User: A tyrosine on one of the target's helices lies amid the residues this nanobody touches. The target is a DUF3791 domain-containing protein from Bacteroidales, possibly just one domain of it.

Target sequence: MTREHVEYITAVIGTLSLMLGVSSSCIYNRINAAGIIDGYLVKCYDVLHTFSLEYVAQDIIDIMKRKGLEIC

Starting nanobody: QVQLVESGGRLVQTGGSLRLSCAASGDTFDIILMGWFRQAPGKEREFVAAILWSSGYTYYADSVAGRFTISRDNAKNTVALQMNSLKPEDTAIYYCAAKVLGPDLRFYDYWGQGTQVTVSS

Backbone model:
């Protein structure tokens, strides 16, 4: 995982934390367990990083809902 | 399994318009992200446009921005690419691509077979 990937993941998690009012640690643990870090954010980095952080964060919320999982 | 089927590619004149369509079908799945890529003879496949399925937010390569529009029909799992002001350099095989969430809750990538667009001078 490259430095750019780590920075992007951190920015997305921070955006989720602000949007949902929950800790970044909780968000990381839940979305990582759901496969979103490696299967989505890393693998689609070249496309996703060009979208706004708010849109990608909302997309993750919707993916978690589809999986039947709560984000904290 | 999911299948992507593109349609709409044909020969058009410079300055013309063309609409491509891509339908996703198969077993139960949720579309996460869909987009279009293209490959001209002797060149690498390049990104054209993408849409985030839930939000509808779109992104375009600089070379097509303002001329192409990607859109979706959630009810039919279909994405379209409206191509206006076509140029000879838009000549390529256009591929539909999708990232989906399967019923096993895993991510999968699918590609279509491609549809040929030829823009004559």
């Amino acid at each position: 995982m490259t430095r750019e990937h780590v920075e992007y993941i951190t920015a997305v998690i921070g955006t989720l934390s602000l949007m949902l009012g929950v800790s970044s640690s909780c968000i990381y643990n839940r979305i990582n367990a759901a496969g979103i870090i490696d299967g989505y954010l890393v693998k689609c980095y070249d496309v996703l990083h060009t979208f706004s952080l708010e849109y990608v964060a909302q997309d993750i919320i919707d993916i978690m809902k589809r999986k039947g999982l709560e984000i904290c | 399994q999911v299948q992507l089927v593109e349609s709409g590619g044909r020969l058009v004149q410079t300055g013309g318009s063309l609409r491509l369509s891509c339908a996703a079908s198969g077993d139960t799945f949720d579309i996460i992200l869909m987009g279009w890529f293209r490959q001209a003879p002797g060149k690498e496949r390049e990104f054209v446009a993408a849409i985030l399925w839930s939000s509808g937010y779109t992104y375009y390569a600089d070379s097509v921005a303002g001329r192409f529009t990607i859109s979706r029909d959630n009810a039919k799992n279909t994405v379209a690419l409206q191509m206006n002001s076509l140029k000879p350099e838009d000549t390529a095989i256009y591929y539909c691509a999708a990232k989906v969430l399967g019923p096993d809750l895993r991510f999968y990538d699918y590609w279509g077979q491609g549809t040929q667009v030829t823009v004559s001078s």

How does the binder meet that tyrosine?

Reply: The tyrosine is Y40, and the binder's I32, K99 and F107 rest against it. All structures and binding effects here are computed, not measured. Numbering runs sequentially along each chain, without an antibody scheme. Replacements are always in the binder, and each candidate is compared with the reference, the best design so far.

User: What does D30→R + S54→R + S55→G + K99→H do?

Reply: In CDR1, D30 touches target R66. In CDR2, S54 hydrogen-bonds to target D62, while S55 has no lasting partner. In CDR3, K99 bonds to the backbone of target G39 and lies against Y40 and C44. The set is expected to hurt, and no reliable pose emerges. Arginine may be repelled by R66, and histidine may fall short of lysine's reach.

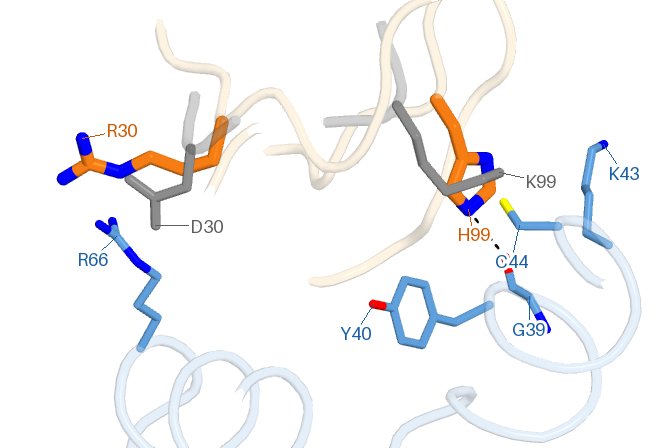
Binder K99→H and D30→R near target G39, Y40, C44 and R66, with old side chains gray, new ones orange and target residues blue. In every panel, a dashed line is a polar contact in that particular model; the text counts only contacts that most of the models share.

User: And I32→T + S55→G + L105→I?

Reply: I32 touches target Y40 and I63, and S55 is free. L105, in CDR3, lies along target K67 and bonds to it through its backbone. This too is expected to hurt, leaving the placement uncertain. Threonine may be too polar for that greasy patch, though the other replacements could be responsible.

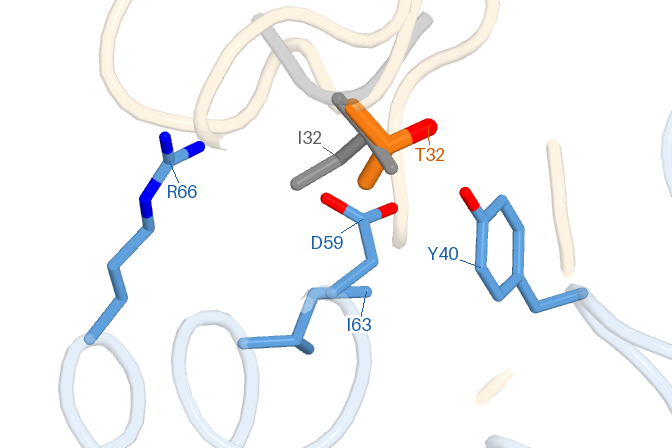
Binder I32→T overlaid on the reference pose, near target Y40 and I63.

User: What about D30→S + L33→E + L52→R + S55→T?

Reply: D30 meets target R66, L33 covers C44 and V47, L52 leans on F51, and S55 has no partner. The candidate is expected to hurt, and its docking is unresolved. Putting charges against nonpolar surfaces probably costs hydration without offering anything in return.

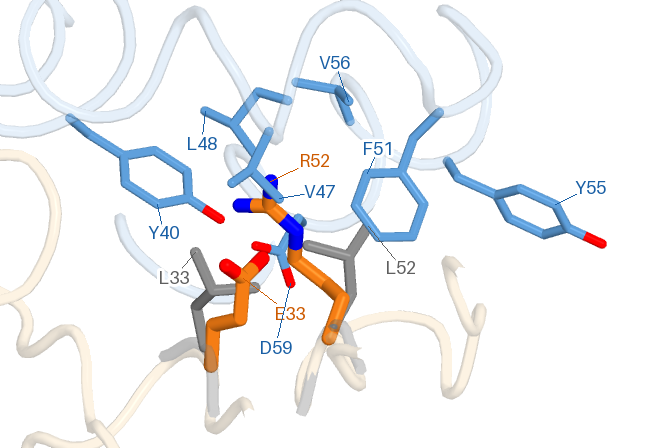
Binder L52→R and L33→E overlaid on the reference pose, near target V47, L48 and F51.

User: How does Y59→F + K99→P fare?

Reply: The binder's Y59, in CDR2, rests on target T50 and F51, and K99 bonds to the G39 backbone. Together the replacements are expected to hurt, with no dependable pose. Proline lacks lysine's amine and could bend CDR3, but the pair cannot separate the causes.

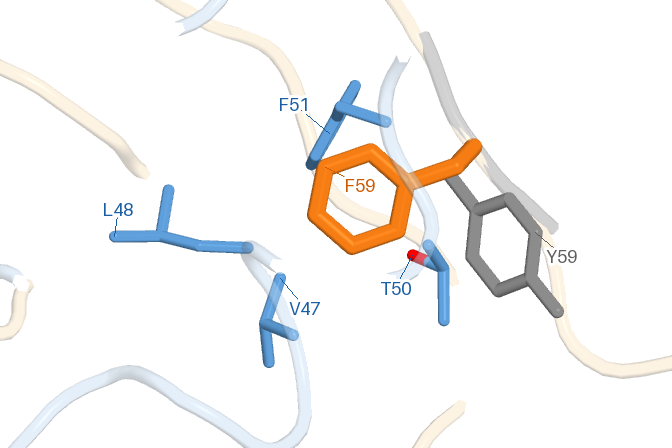
Binder Y59→F overlaid on the reference pose, beside target T50 and F51.

User: What happens with I32→L + S54→R + K99→R + L105→F?

Reply: On the target, I32 touches Y40 and I63, S54 bonds to D62, K99 reaches G39, Y40 and C44, and L105 holds K67. The combination is expected to hurt. The model cannot place it with confidence, perhaps because the larger side chains crowd the interface.

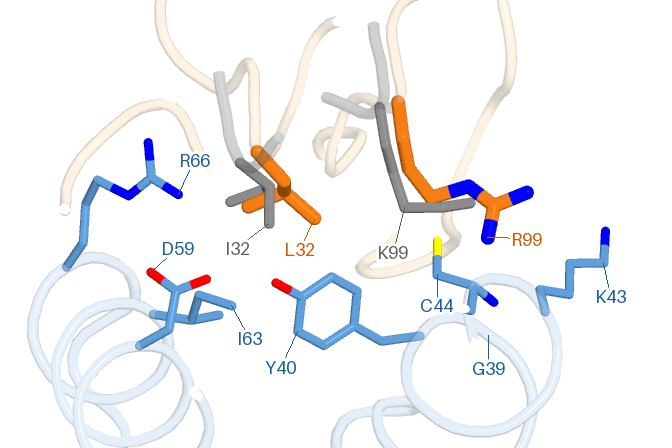
Binder K99→R and I32→L near target G39, Y40, C44 and I63.

User: And L52→V + S54→E + L105→T?

Reply: L52 contacts target F51, while S54 bonds to D62 and L105 to K67. These replacements are expected to hurt, again without a settled pose. Glutamate would put a negative charge beside D62, and valine may lose touch with F51.

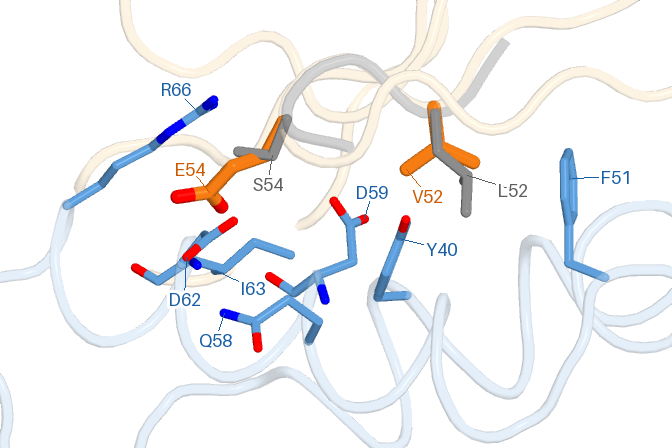
Binder L52→V and S54→E overlaid on the reference pose, near target F51 and D62.

User: What does L105→Y do alone?

Reply: The leucine lies along target K67, its backbone bonded to that residue. Tyrosine is expected to hurt, and the binder's position becomes uncertain. The ring may fit poorly in this arrangement of CDR3, although no contact confirms that.

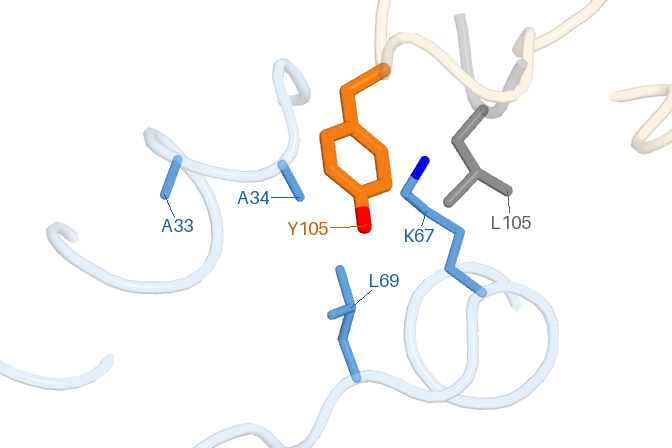
Binder L105→Y near target A34, K67 and L69.

User: And Y59→F alone?

Reply: The tyrosine sits against target T50 and F51. Removing just its hydroxyl is expected to hurt, and yields no trustworthy pose. That hydroxyl has no predicted hydrogen bond to the target, so the contacts leave this unexplained.

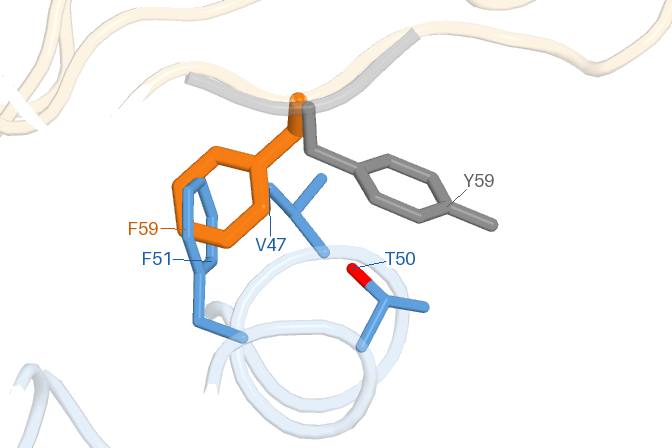
Binder Y59→F overlaid on the reference pose, near target V47, T50 and F51.

User: What about R106→N?

Reply: R106, in CDR3, has no lasting contact with the target. Asparagine is expected to help, so this candidate becomes the reference. N106 only grazes target K67. Removing a positive charge near that lysine may ease repulsion, but the contacts say little.

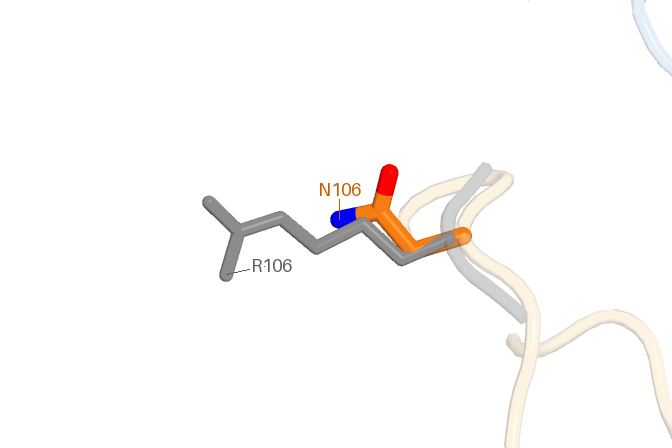
Binder R106→N, with no target residue close enough to be drawn.

User: How does I32→V + S54→A + F107→V fare?

Reply: I32 touches target Y40 and I63, and S54 now bonds to R66. F107, in CDR3, spreads over G35, I36, G39, Y40, I63 and K67. Shrinking all three is expected to help, and they carry forward.

The pose shifts. V32 keeps target Y40, A54 rests on D62 and I63, and V107 meets G39 and K43. The binder's S55 now hydrogen-bonds to target D59 through both backbone and side chain. Meanwhile, binder D30 leaves target R66, framework F47 leaves target V47, and K99 loses its bond to G39. Smaller side chains may let the nanobody settle more comfortably, though none can be credited alone.

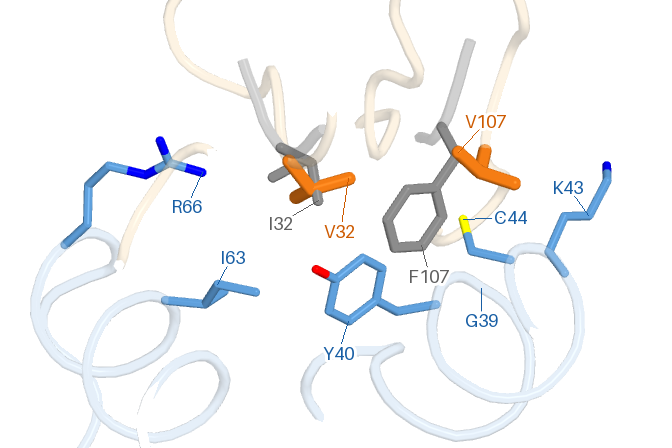
Binder F107→V and I32→V near target G39, Y40 and K43, with the old binder overlaid on the new pose.

User: What does L33→I + Y57→F do?

Reply: L33 now touches only target V47, while Y57, in CDR2, lies against F51, Y55 and Q58. The pair is expected to help and joins the reference. F57 keeps the same partners, and I33 reaches target Y40, C44, V47 and L48, suggesting that its branching suits this hydrophobic surface. Binder L52 gains target L48, L101 gains I36, and the V100 backbone bonds to K43, while L105 leaves G35 and V107 leaves G39.

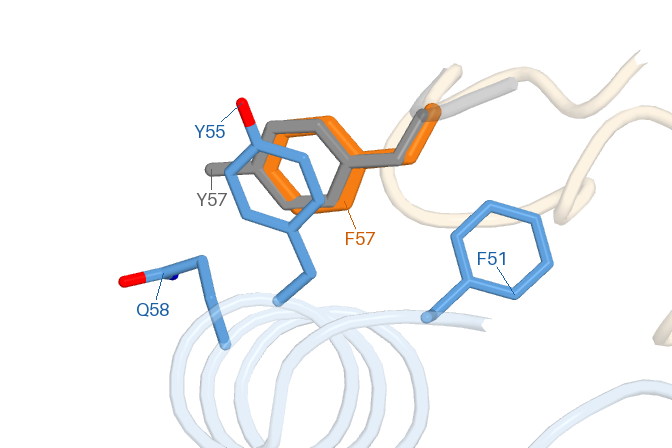
Binder Y57→F beside target F51, Y55 and Q58.

User: And L52→I + A54→S + S55→L?

Reply: L52 touches target L48, F51 and D59, A54 rests on D62 and I63, and S55 bonds to D59. This CDR2 set is expected to hurt badly, and no credible pose remains. Leucine cannot reproduce serine's side-chain bond to D59, a plausible cause, though the neighboring replacements may contribute.

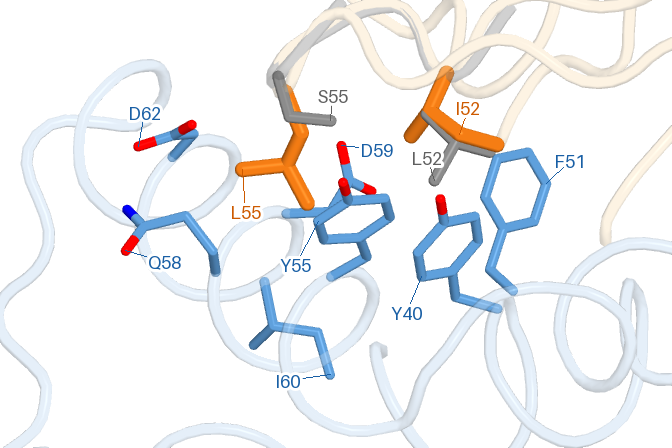
Binder L52→I and S55→L overlaid on the reference pose, near target F51, Y55 and D59.

User: What about I33→V + L101→N + L105→F?

Reply: I33 covers target Y40, C44, V47 and L48. L101, in CDR3, covers I36, G39, Y40 and K67, and L105 touches K43. The candidate is expected to hurt considerably. V33 only brushes target V47, F105 skims G39 and K43, and L52 loses L48. N101 bonds to target K67 and the backbones of G35 and G39, and K99 forms a salt bridge with D46. These polar gains apparently cannot repay the lost hydrophobic packing.

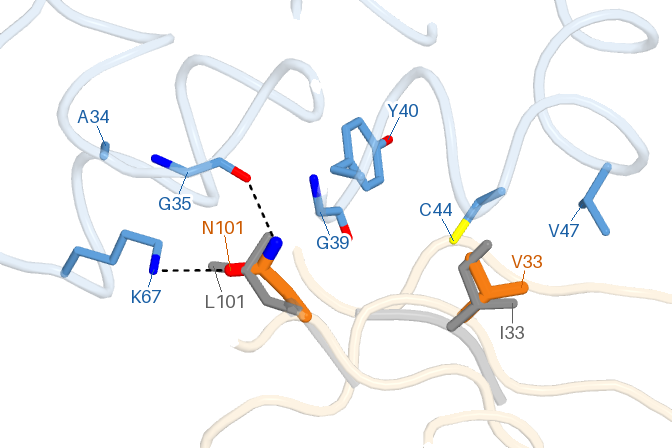
Binder L101→N and I33→V near target G35, G39, V47 and K67.

User: How does V32→I + A54→D + Y59→S + V100→E fare?

Reply: V32 touches target Y40, A54 meets D62 and I63, Y59 lies on T50 and F51, and the V100 backbone bonds to K43. The set is expected to hurt. I32 keeps target Y40, S59 hydrogen-bonds to T50, and binder A50 gains F51. D54 forms a salt bridge with target R66 but sits close to the like-charged D62. E100 loses the K43 bond, L52 leaves L48, and L101 leaves I36 and G39. Repulsion and looser packing probably outweigh the new bonds.

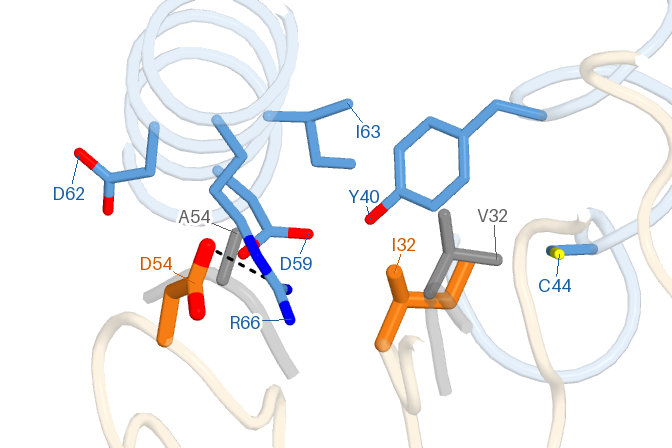
Binder A54→D and V32→I near target Y40, D62 and R66.

User: And K99→D + L101→R + D109→N?

Reply: K99 touches target C44, and L101 covers I36, G39, Y40 and K67. D109, in CDR3, forms a salt bridge with target K43. These replacements are expected to hurt a great deal. D99 keeps C44, but N109 loses the bridge. R101 bonds to the backbone of target A34 while bringing its positive charge close to K67. Lost packing and poorer charge pairing are both likely costs.

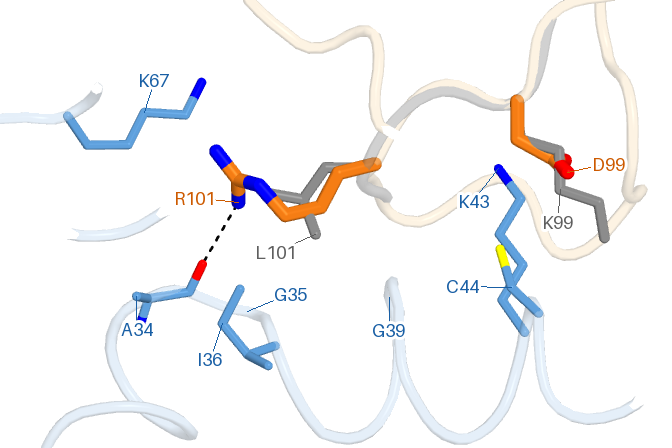
Binder L101→R and K99→D near target A34, C44 and K67.

User: What does F57→Y + K99→A + P103→D + L105→D do?

Reply: F57 lies against target F51, Y55 and Q58. K99 touches C44, L105 touches K43, and P103, in CDR3, has no lasting partner. The combination is expected to help greatly and becomes the reference.

Y57 keeps the same partners, A99 just grazes target C44, D103 brushes D38 and G39, and D105 has no stable contact. The clearer gains lie elsewhere: binder D30 forms a salt bridge with target K67, V107 meets C44, and Y108 meets V47. A less positive CDR3 may settle better between target K43 and K67, but no replacement is isolated.

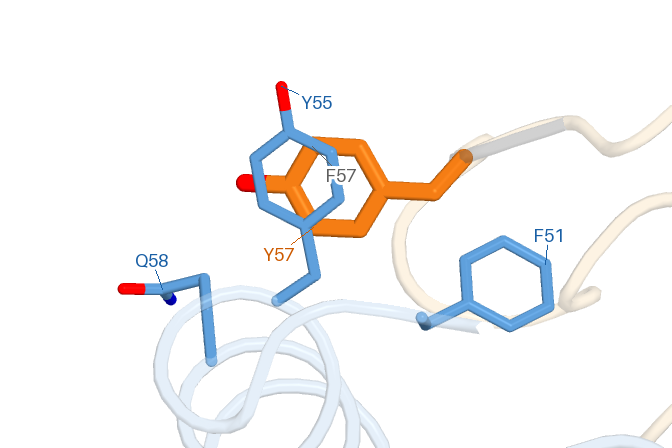
Binder F57→Y beside target F51, Y55 and Q58.

User: Which design is best overall?

Reply: That last candidate, which has a confidently modelled interface and is predicted to bind far better than the start. It carries I32→V + L33→I + S54→A + K99→A + P103→D + L105→D + R106→N + F107→V, with tyrosine restored at 57.

Final sequence: QVQLVESGGRLVQTGGSLRLSCAASGDTFDIVIMGWFRQAPGKEREFVAAILWASGYTYYADSVAGRFTISRDNAKNTVALQMNSLKPEDTAIYYCAAAVLGDDDNVYDYWGQGTQVTVSS

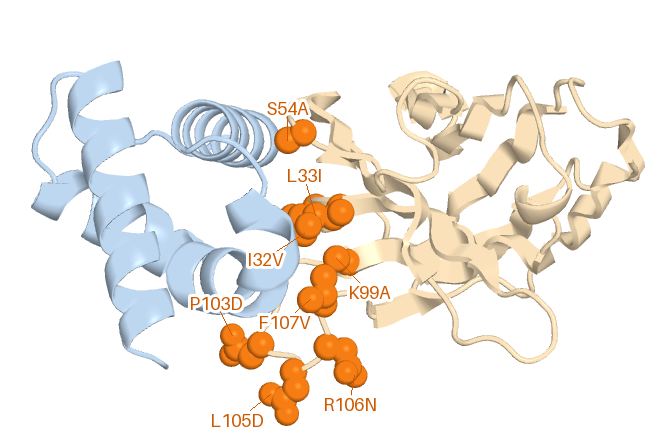
The whole final complex, with the target pale blue, the binder pale orange and side chains that differ from the start as orange spheres.

User: What does this target want from a binder?

Reply: The predictions favor aliphatic side chains around target Y40: binder V32 against the ring, I33 extending to C44 and V47, and L101 covering I36 and G39. Around target F51, they favor L52, an aromatic ring at 57 and tyrosine at 59. A small alanine at 54 fits against target D62 and I63.

Polar contacts surround this packing. Binder S55 bonds to target D59, D30 pairs with K67, and D109 pairs with K43. The backbones of binder I31, V100 and G102 bond to target R66, K43 and G39, respectively.

Candidates fare worse when they put polar or charged groups at binder positions 33, 52 or 101, acids beside target D62, or arginine near K67, and when they give up the S55 or D109 side chain. Most of this evidence comes from grouped replacements, so the predictions support the overall pattern more firmly than any single choice.